Design review: a nanobody against an Oscillatoriales plasmid maintenance system killer protein

A helical leucine marks the middle of this site on the plasmid maintenance system killer protein from Oscillatoriales, with the starting nanobody's CDR2 gathered around it. All structures and binding outcomes here come from computation, not measurement.

Target sequence, possibly a single domain: MALIDNQGIIRQAARNLPDSLRFRFLEALAELETPECFAKKQFPKTNLRRVKGLSPAIYTANIDHRGSWQIHLQYHEGNLFLKRLIIGSQTGEKPESIDLISNLNEF

Starting nanobody: QVQLVESGGGLVQAGGSLRLSCAASGSSVSLYAMGWYRQAPGKQRELVAAITRTGFTEYADSVKGRFTLSRDNAKNTVYLQMNSLKPEDTAVYYCNVLVRPKYWGQGTQVTVSS

Backbone model:
Amino acid sequence: MALIDNQGIIRQAARNLPDSLRFRFLEALAELETPECFAKKQFPKTNLRRVKGLSPAIYTANIDHRGSWQIHLQYHEGNLFLKRLIIGSQTGEKPESIDLISNLNEF
Amino acid sequence: QVQLVESGGGLVQAGGSLRLSCAASGSSVSLYAMGWYRQAPGKQRELVAAITRTGFTEYADSVKGRFTLSRDNAKNTVYLQMNSLKPEDTAVYYCNVLVRPKYWGQGTQVTVSS
């Protein structure tokens, strides 16, 4: 499994994230590229989980603790693709946390 | 499992420079996102510099522009070049993996005098 950025998300984050979140973004990337986290289904920094109701499946990972800044990902052919950066103090729906582990079985 | 040994610390006057080394064994350092941490007396250990597996780096605001993390895969070693050192940089410095760090070495003491 590899973490792939073919849409310039890392460059977009470098331009748009507050300076206070730049370590958090790097830590999020590190967690998402670490096979042990997927094997154990443990994502304490990103809370990686599936976004409900989307097809094809979209996953989200927190950058900050509160989840106001998130990365959307797609899983395809054994790889994770960075798809979208969610920026700013958005008041979107809370992700469903109860099913997180079961929603990651495909990894 | 990767084993990590820190070295290169010492006593230096303010404005001086040091290069810390983090020698890895048991596995290639290129397989891990890596970080340099420091702990001053009475304070919690804090991450000051980090690099992902693919080479993306970041630094704490307090050291940005003065510290540079590098990785030499041929020597299986991670470095922290510390320039323009300040008394506030005085701490024990540790290297570790960024994800699920479990074991900590002895670290290397850096002391910056006025």

Numbering runs sequentially along each chain. The leucine is target Leu26, in a helical stretch that also presents Phe23, Ala30 and Glu33. Each candidate is built on the current lead, initially the starting nanobody, and compared with it. All swaps are in the binder.

1. A33V enlarges a CDR1 alanine that rests against target Ala30. My guess, from the prediction, is that it greatly weakens binding. The candidate has no reliable modelled placement and is dropped. Two facing alanines suggest a close approach, with little room for a branched side chain.

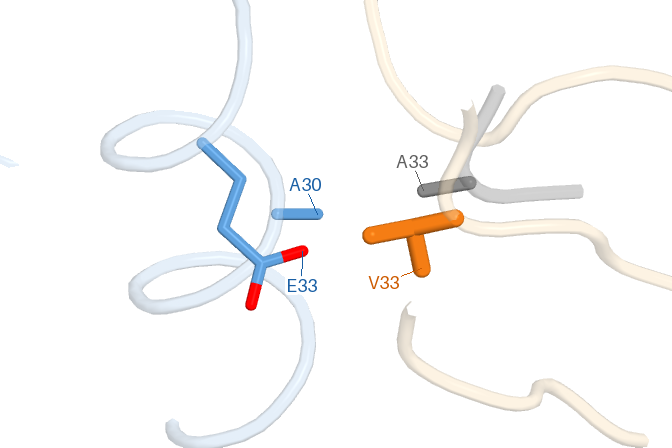
Swap A33V near target Ala30 and Glu33, with the old side chain in gray, the new one in orange and target residues in blue. The close-ups each come from a single predicted structure, whose polar contacts are dashed; the text counts only contacts that most of the models share.

2. A33R+V99P changes the same alanine and a CDR3 valine touching target Ala30, Glu31 and Thr34. The likely effect is that predicted binding gets much weaker. No dependable complex emerges, and the lead stays. Arginine may crowd the helix and proline may distort the loop, but their effects cannot be separated.

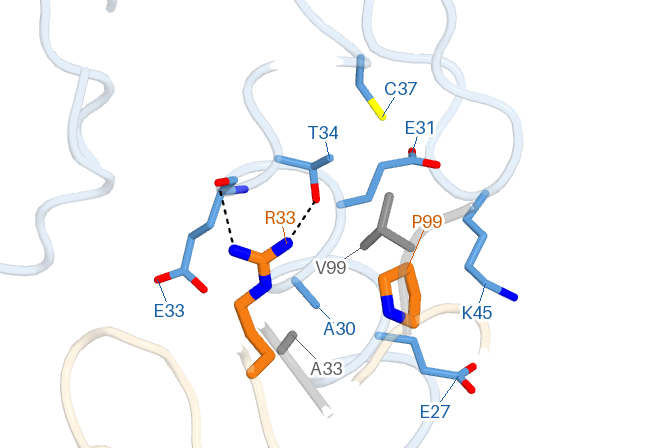
Swaps A33R+V99P, with target Glu27, Ala30, Glu31 and Thr34.

3. T54I replaces a CDR2 threonine that only grazes target Glu33. For this variant, the predicted affinity improves, and it becomes the current lead. Binder Ile54 makes a backbone hydrogen bond to that glutamate. The bond needs no particular side chain, so isoleucine may help indirectly, by settling the loop.

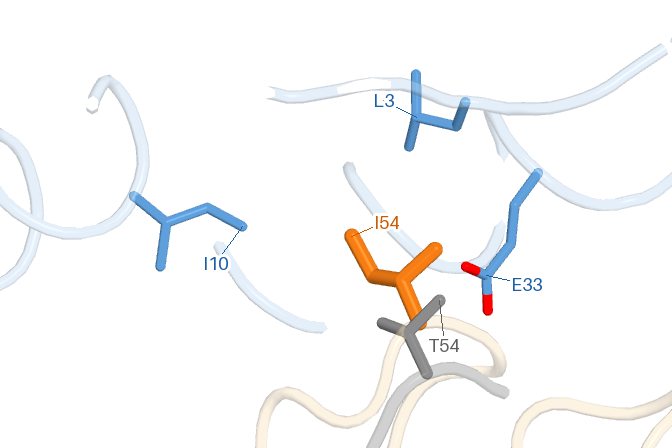
Swap T54I, with target Leu3, Ile10 and Glu33.

4. Y59R replaces a CDR2 tyrosine at the fringe of target Phe23. Applied to this binder, it is predicted to be roughly neutral, and it is not kept. Arginine is just as marginal a contact, which probably explains why such different chemistry matters so little.

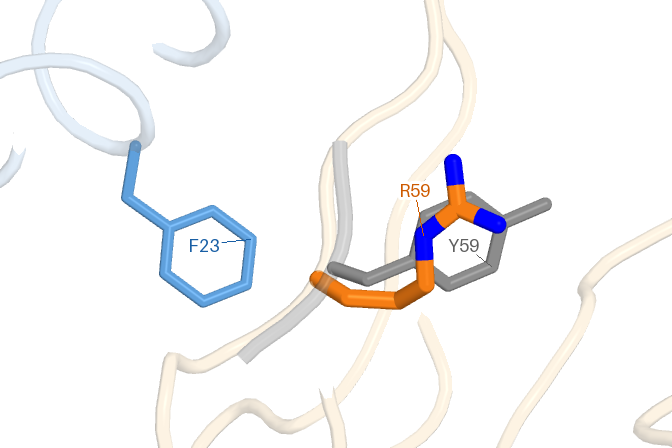
Swap Y59R beside target Phe23.

5. A33L puts leucine in place of the alanine facing target Ala30. After this swap, the predicted affinity is far lower, so the lead stands. Leucine reaches target Leu26 and Glu27 as well as Ala30, but the nanobody shifts. Despite new contacts elsewhere, binder Ala50 leaves target Leu26, and binder Arg53 loses its hydrogen bond to the backbone of target Glu33. As with valine, extra bulk seems to spoil the fit.

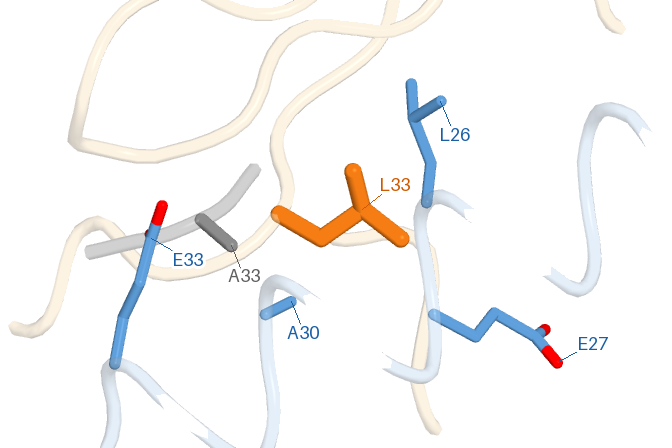
Swap A33L, with target Leu26, Glu27, Ala30 and Glu33.

6. A50V+R53A changes two CDR2 residues: an alanine against target Leu26, and an arginine that lies along target Glu33 and hydrogen bonds with it. My guess, following the model, is that the pair weakens binding sharply, and it is set aside. Valine adds target Phe23, while alanine keeps its own backbone bond but loses the bond to the glutamate's backbone. Binder Ile54 also loses its hydrogen bond, and binder Phe56 leaves target Phe25 and Leu29. Either swap could be unsettling CDR2.

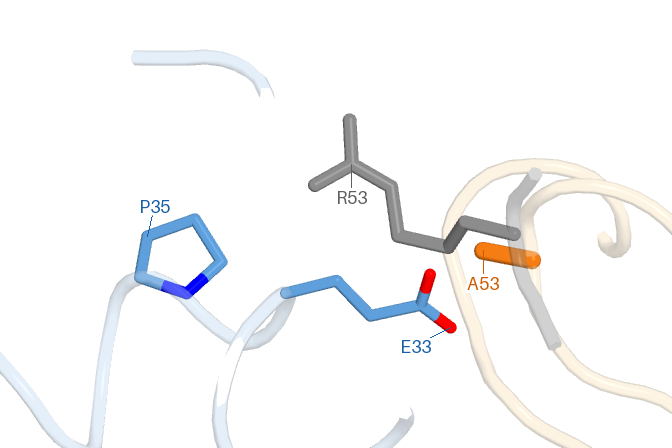
The R53A swap of this candidate, with target Glu33 and Pro35.

7. R53L+L98G replaces that arginine and a CDR3 leucine touching target Leu26 and Ala30. The likely effect is weaker predicted binding, and neither swap is kept. Binder Leu53 stays against target Glu33 but lacks the bond to its backbone, and glycine makes no lasting contact. The nanobody shifts, gaining target Leu3, Ile4 and Leu29 while loosening elsewhere along the helix. Both swaps remove something plausibly useful.

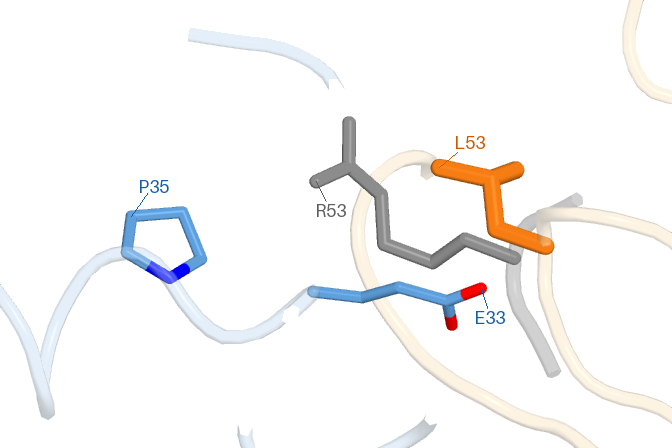
The R53L swap of this candidate, with target Glu33 and Pro35.

8. A33L+L98S changes the alanine against target Ala30 and the leucine against target Leu26 and Ala30. For this variant, the computed affinity declines steeply, leaving the lead in place. Binder Leu33 touches both target residues and serine holds neither. The binder moves, and its Arg53 again loses contacts with target Glu33. A33L alone already carries a large predicted penalty, and shrinking position 98 does not rescue it.

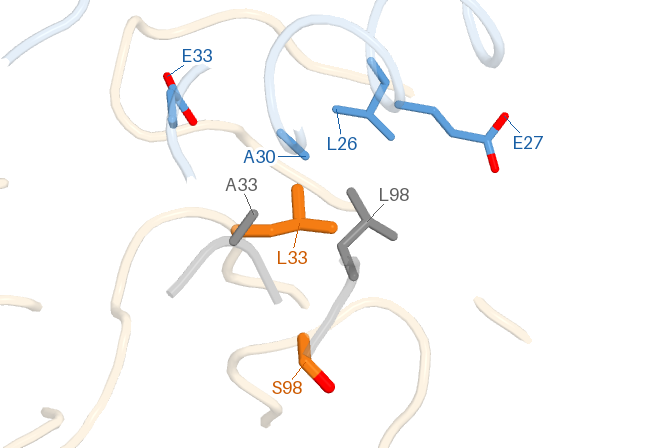
Swaps A33L+L98S, with target Leu26, Glu27, Ala30 and Glu33.

9. E58L replaces a CDR2 glutamate lying against target Arg22, Phe23 and Leu26. It is predicted to be about neutral for binding and is not adopted. Leucine keeps the same partners, suggesting that the charge is dispensable. Elsewhere, gains at target Leu3, Ile4 and Leu29 may offset the loss of binder Ala60's contact with target Phe23 and binder Arg100's hydrogen bond to target Gln42.

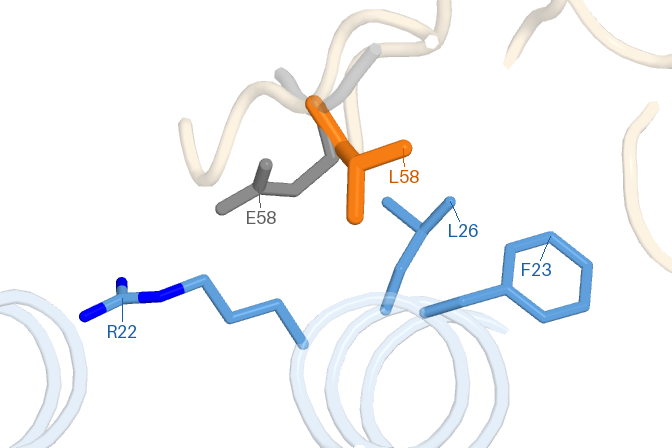
Swap E58L, with target Arg22, Phe23 and Leu26.

10. L98G+V99A trims two CDR3 residues that together cover target Leu26, Ala30 and Thr34. After these swaps, the modelled affinity is much lower, and the lead is unchanged. Neither small residue holds a contact, and hydrogen bonds from binder Arg53 and Arg100 disappear, despite some new CDR2 packing. The helix probably needs this hydrophobic cover, though each position's share is unclear.

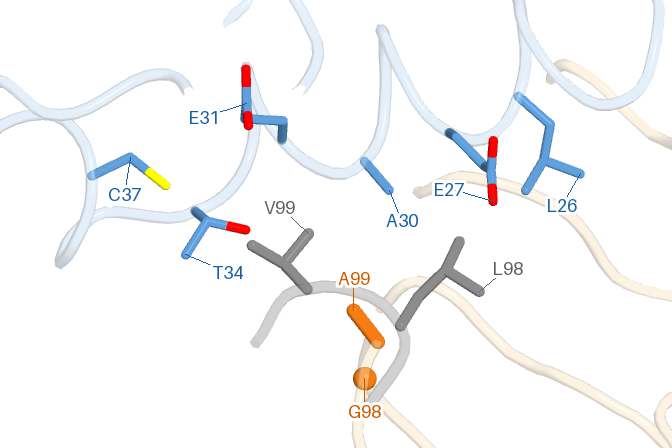
Swaps L98G+V99A, with target Leu26, Ala30, Glu31 and Thr34.

11. T52Y puts an aromatic ring in place of a CDR2 threonine touching target Leu26 and Ala30. My guess, based on the computation, is that it weakens binding severely, so it goes no further. The model finds no trustworthy arrangement. Threonine sits close against the helix, where tyrosine is probably too large.

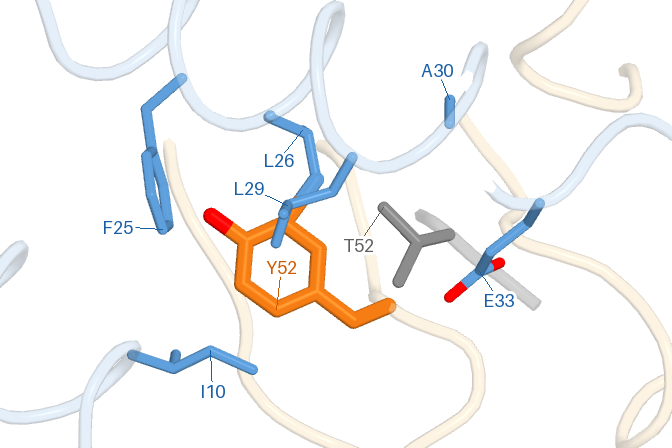
Swap T52Y, with target Leu26, Leu29, Ala30 and Glu33.

12. L98I changes the branching of the leucine against target Leu26 and Ala30. The likely effect is that predicted binding gets stronger, and this candidate becomes the current lead. Isoleucine keeps both partners and adds target Glu27. It appears to preserve the hydrophobic bulk that glycine and serine lack, in a shape better matched to the helix.

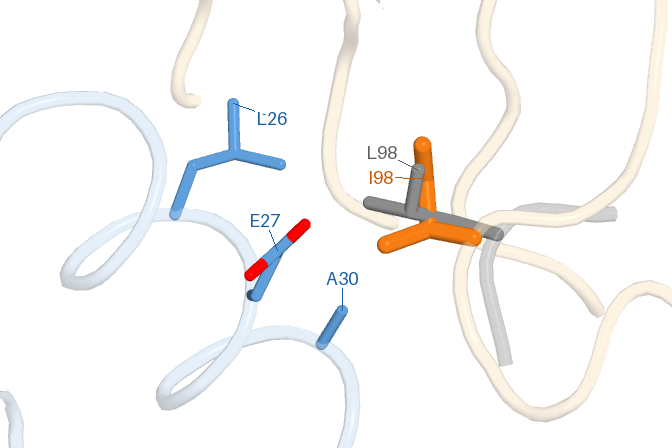
Swap L98I, with target Leu26, Glu27 and Ala30.

13. T57I+P101K replaces a CDR2 threonine that just brushes target Leu26 and a CDR3 proline with no persistent target contact. For this variant, the predicted affinity improves, and both swaps are carried forward. Neither new side chain engages the target any more than before. However, binder Thr52 picks up target Ala30, and binder Ile54 reaches target Ile4 and Ile10. An indirect effect on loop shape is plausible, but neither swap can be credited alone.

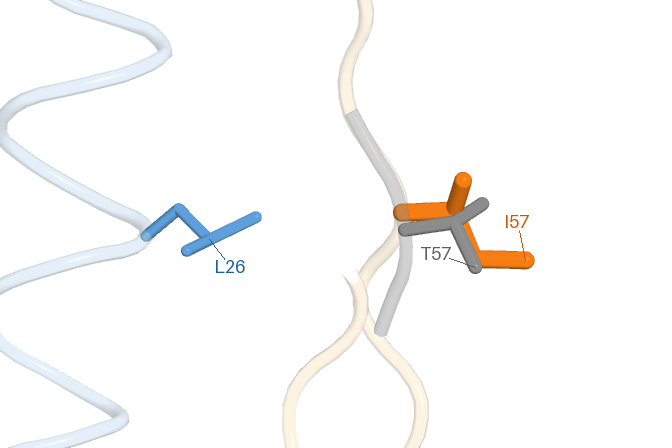
The T57I swap of this candidate, beside target Leu26.

14. T52K+R100S replaces the threonine against target Leu26 and Ala30, along with a CDR3 arginine. That arginine forms a salt bridge with target Glu36, hydrogen bonds to Gln42, and touches Cys37 and the like-charged Lys40. The pair is predicted to be highly detrimental and is dropped. No credible binding mode appears. Lysine may crowd position 52 as tyrosine seems to, although the lost arginine could contribute.

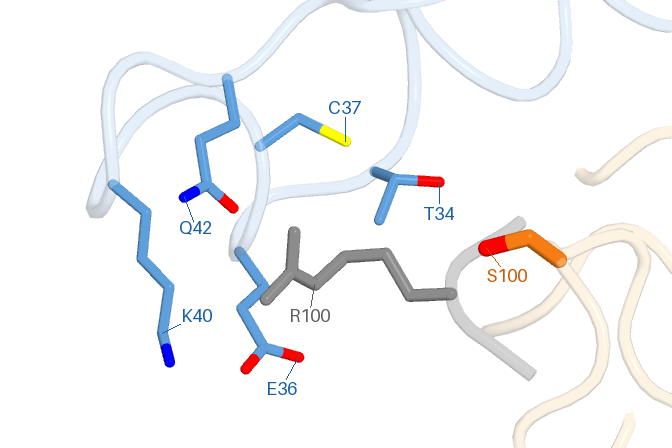
The R100S swap, laid onto the earlier design's pose, with target Glu36, Cys37, Lys40 and Gln42.

15. R100M changes only that arginine, the partner of target Glu36 and Gln42. After this swap, the predicted affinity is about the same, and the lead keeps arginine. Methionine still lies against target Glu36 and Cys37. It gives up the salt bridge and hydrogen bond but also avoids the like charge of target Lys40, so these effects may cancel.

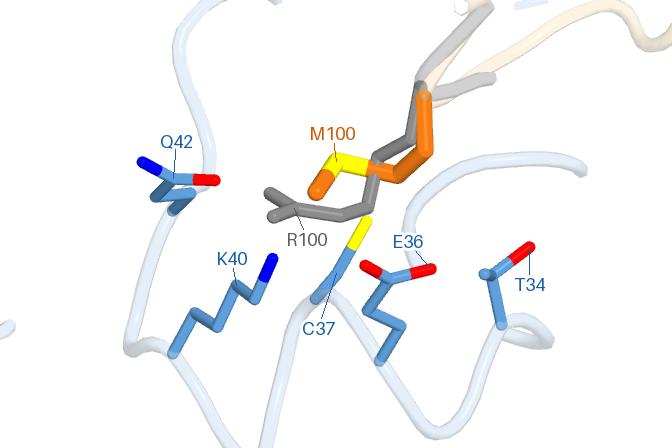
Swap R100M, with target Glu36, Cys37, Lys40 and Gln42.

16. F56R+I98T replaces a CDR2 phenylalanine nestled among target Ile10, Phe25, Leu26 and Leu29, and the isoleucine against target Leu26, Glu27 and Ala30. My guess, given the prediction, is that binding weakens drastically. The candidate cannot be placed with confidence and is dropped. A charge in that hydrophobic patch is probably costly, but the smaller, polar threonine may share the blame.

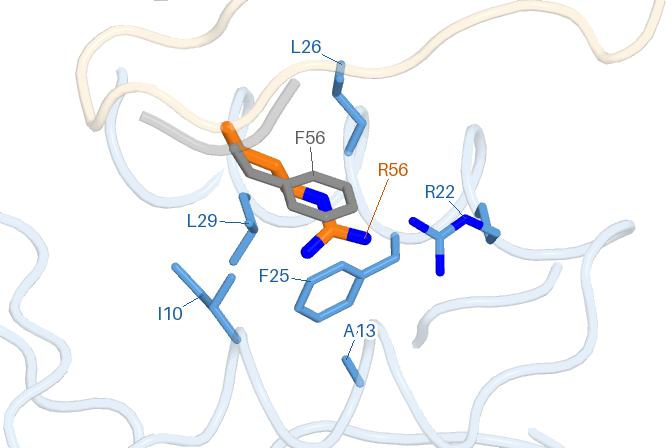
The F56R swap, laid onto the earlier design's pose, with target Ile10, Phe25, Leu26 and Leu29.

17. A50W puts tryptophan in place of the alanine against target Leu26. The likely effect is far weaker predicted binding, so the lead stands. The modelled complex is too uncertain to supply contacts. Together with the earlier valine-containing candidate, this suggests little spare room at position 50.

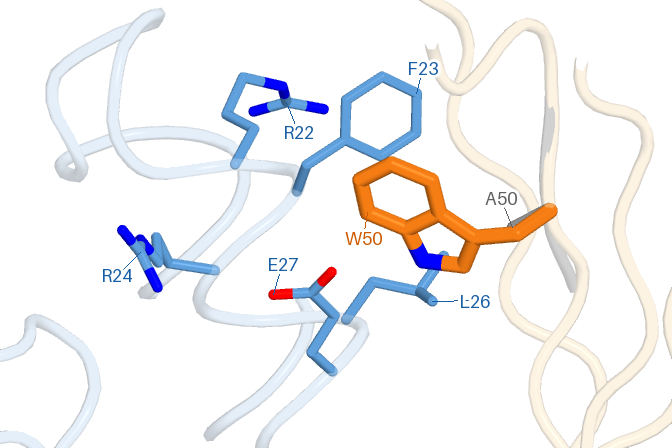
Swap A50W, laid onto the earlier design's pose, with target Arg22, Phe23, Leu26 and Glu27.

18. I54F replaces the isoleucine that now touches target Leu3, Ile4 and Ile10 and bonds through its backbone to Glu33. For this variant, the computed affinity holds roughly steady, and isoleucine stays. Phenylalanine keeps the hydrogen bond and target Ile10, trading Leu3 and Ile4 for Leu29. This patch seems to accept either hydrophobic shape.

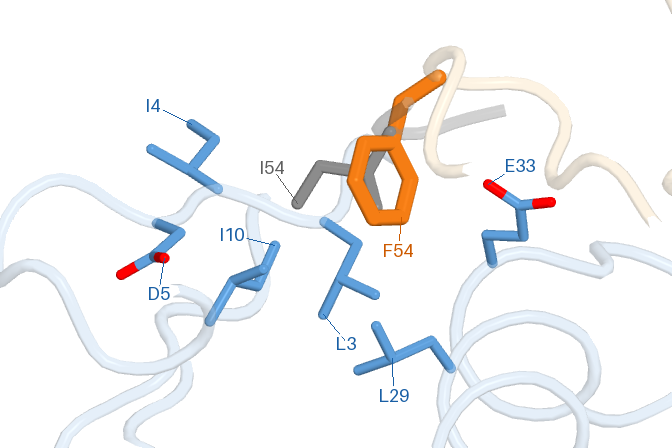
Swap I54F, with target Leu3, Ile4, Ile10, Leu29 and Glu33.

19. R53K exchanges the arginine bonded to target Glu33 for another long, basic residue. It is predicted to be essentially neutral and is not adopted. Lysine reproduces the arginine's contacts, including the bond to the target backbone that alanine and leucine lack, though binder Thr52 loses target Ala30. A long hydrogen-bond donor seems sufficient here.

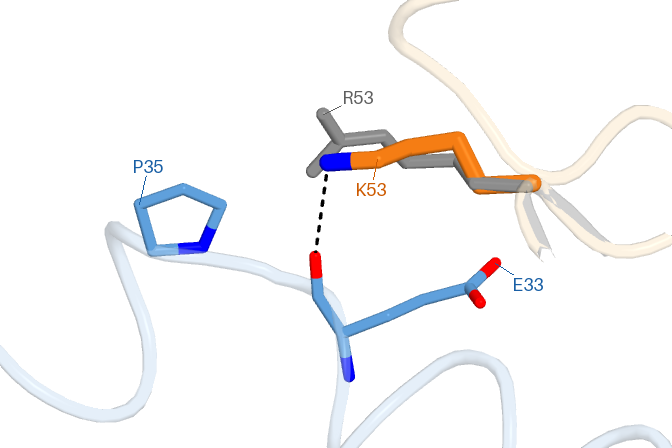
Swap R53K, with target Glu33 and Pro35.

The best design overall comes from candidate 13 and carries T54I+T57I+L98I+P101K. Its interface is modelled with confidence, and it is predicted to bind far better than the starting nanobody.

Final sequence: QVQLVESGGGLVQAGGSLRLSCAASGSSVSLYAMGWYRQAPGKQRELVAAITRIGFIEYADSVKGRFTLSRDNAKNTVYLQMNSLKPEDTAVYYCNVIVRKKYWGQGTQVTVSS

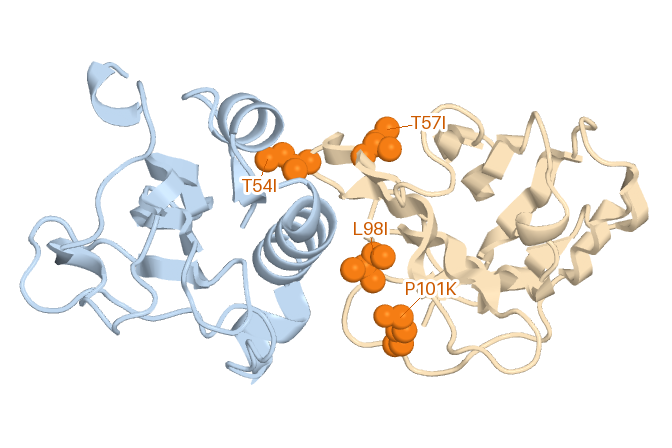
The whole final complex, with the target in pale blue, the binder in pale orange and side chains that differ from the start as orange spheres.

The predictions favor a close, largely hydrophobic fit around target Leu26 and Ala30, with small residues at binder positions 33, 50 and 52. Beside these, they favor phenylalanine at 56 against target Ile10, Phe25, Leu26 and Leu29, a sizeable hydrophobic residue at 54, isoleucine at 98 and valine at 99. The evidence for 56 and 99 comes only from contacts and paired swaps. Ile57 and Lys101 are supported only as a pair.

At target Glu33, the models favor arginine or lysine at binder position 53, with backbone hydrogen bonds from 53 and 54. Positions 58, 59 and 100 each tolerate a change of charge without predicted gain. The main things to avoid are added bulk at 33, 50 or 52, stripping the hydrophobic side chains from 98 and 99, and probably a charge at 56.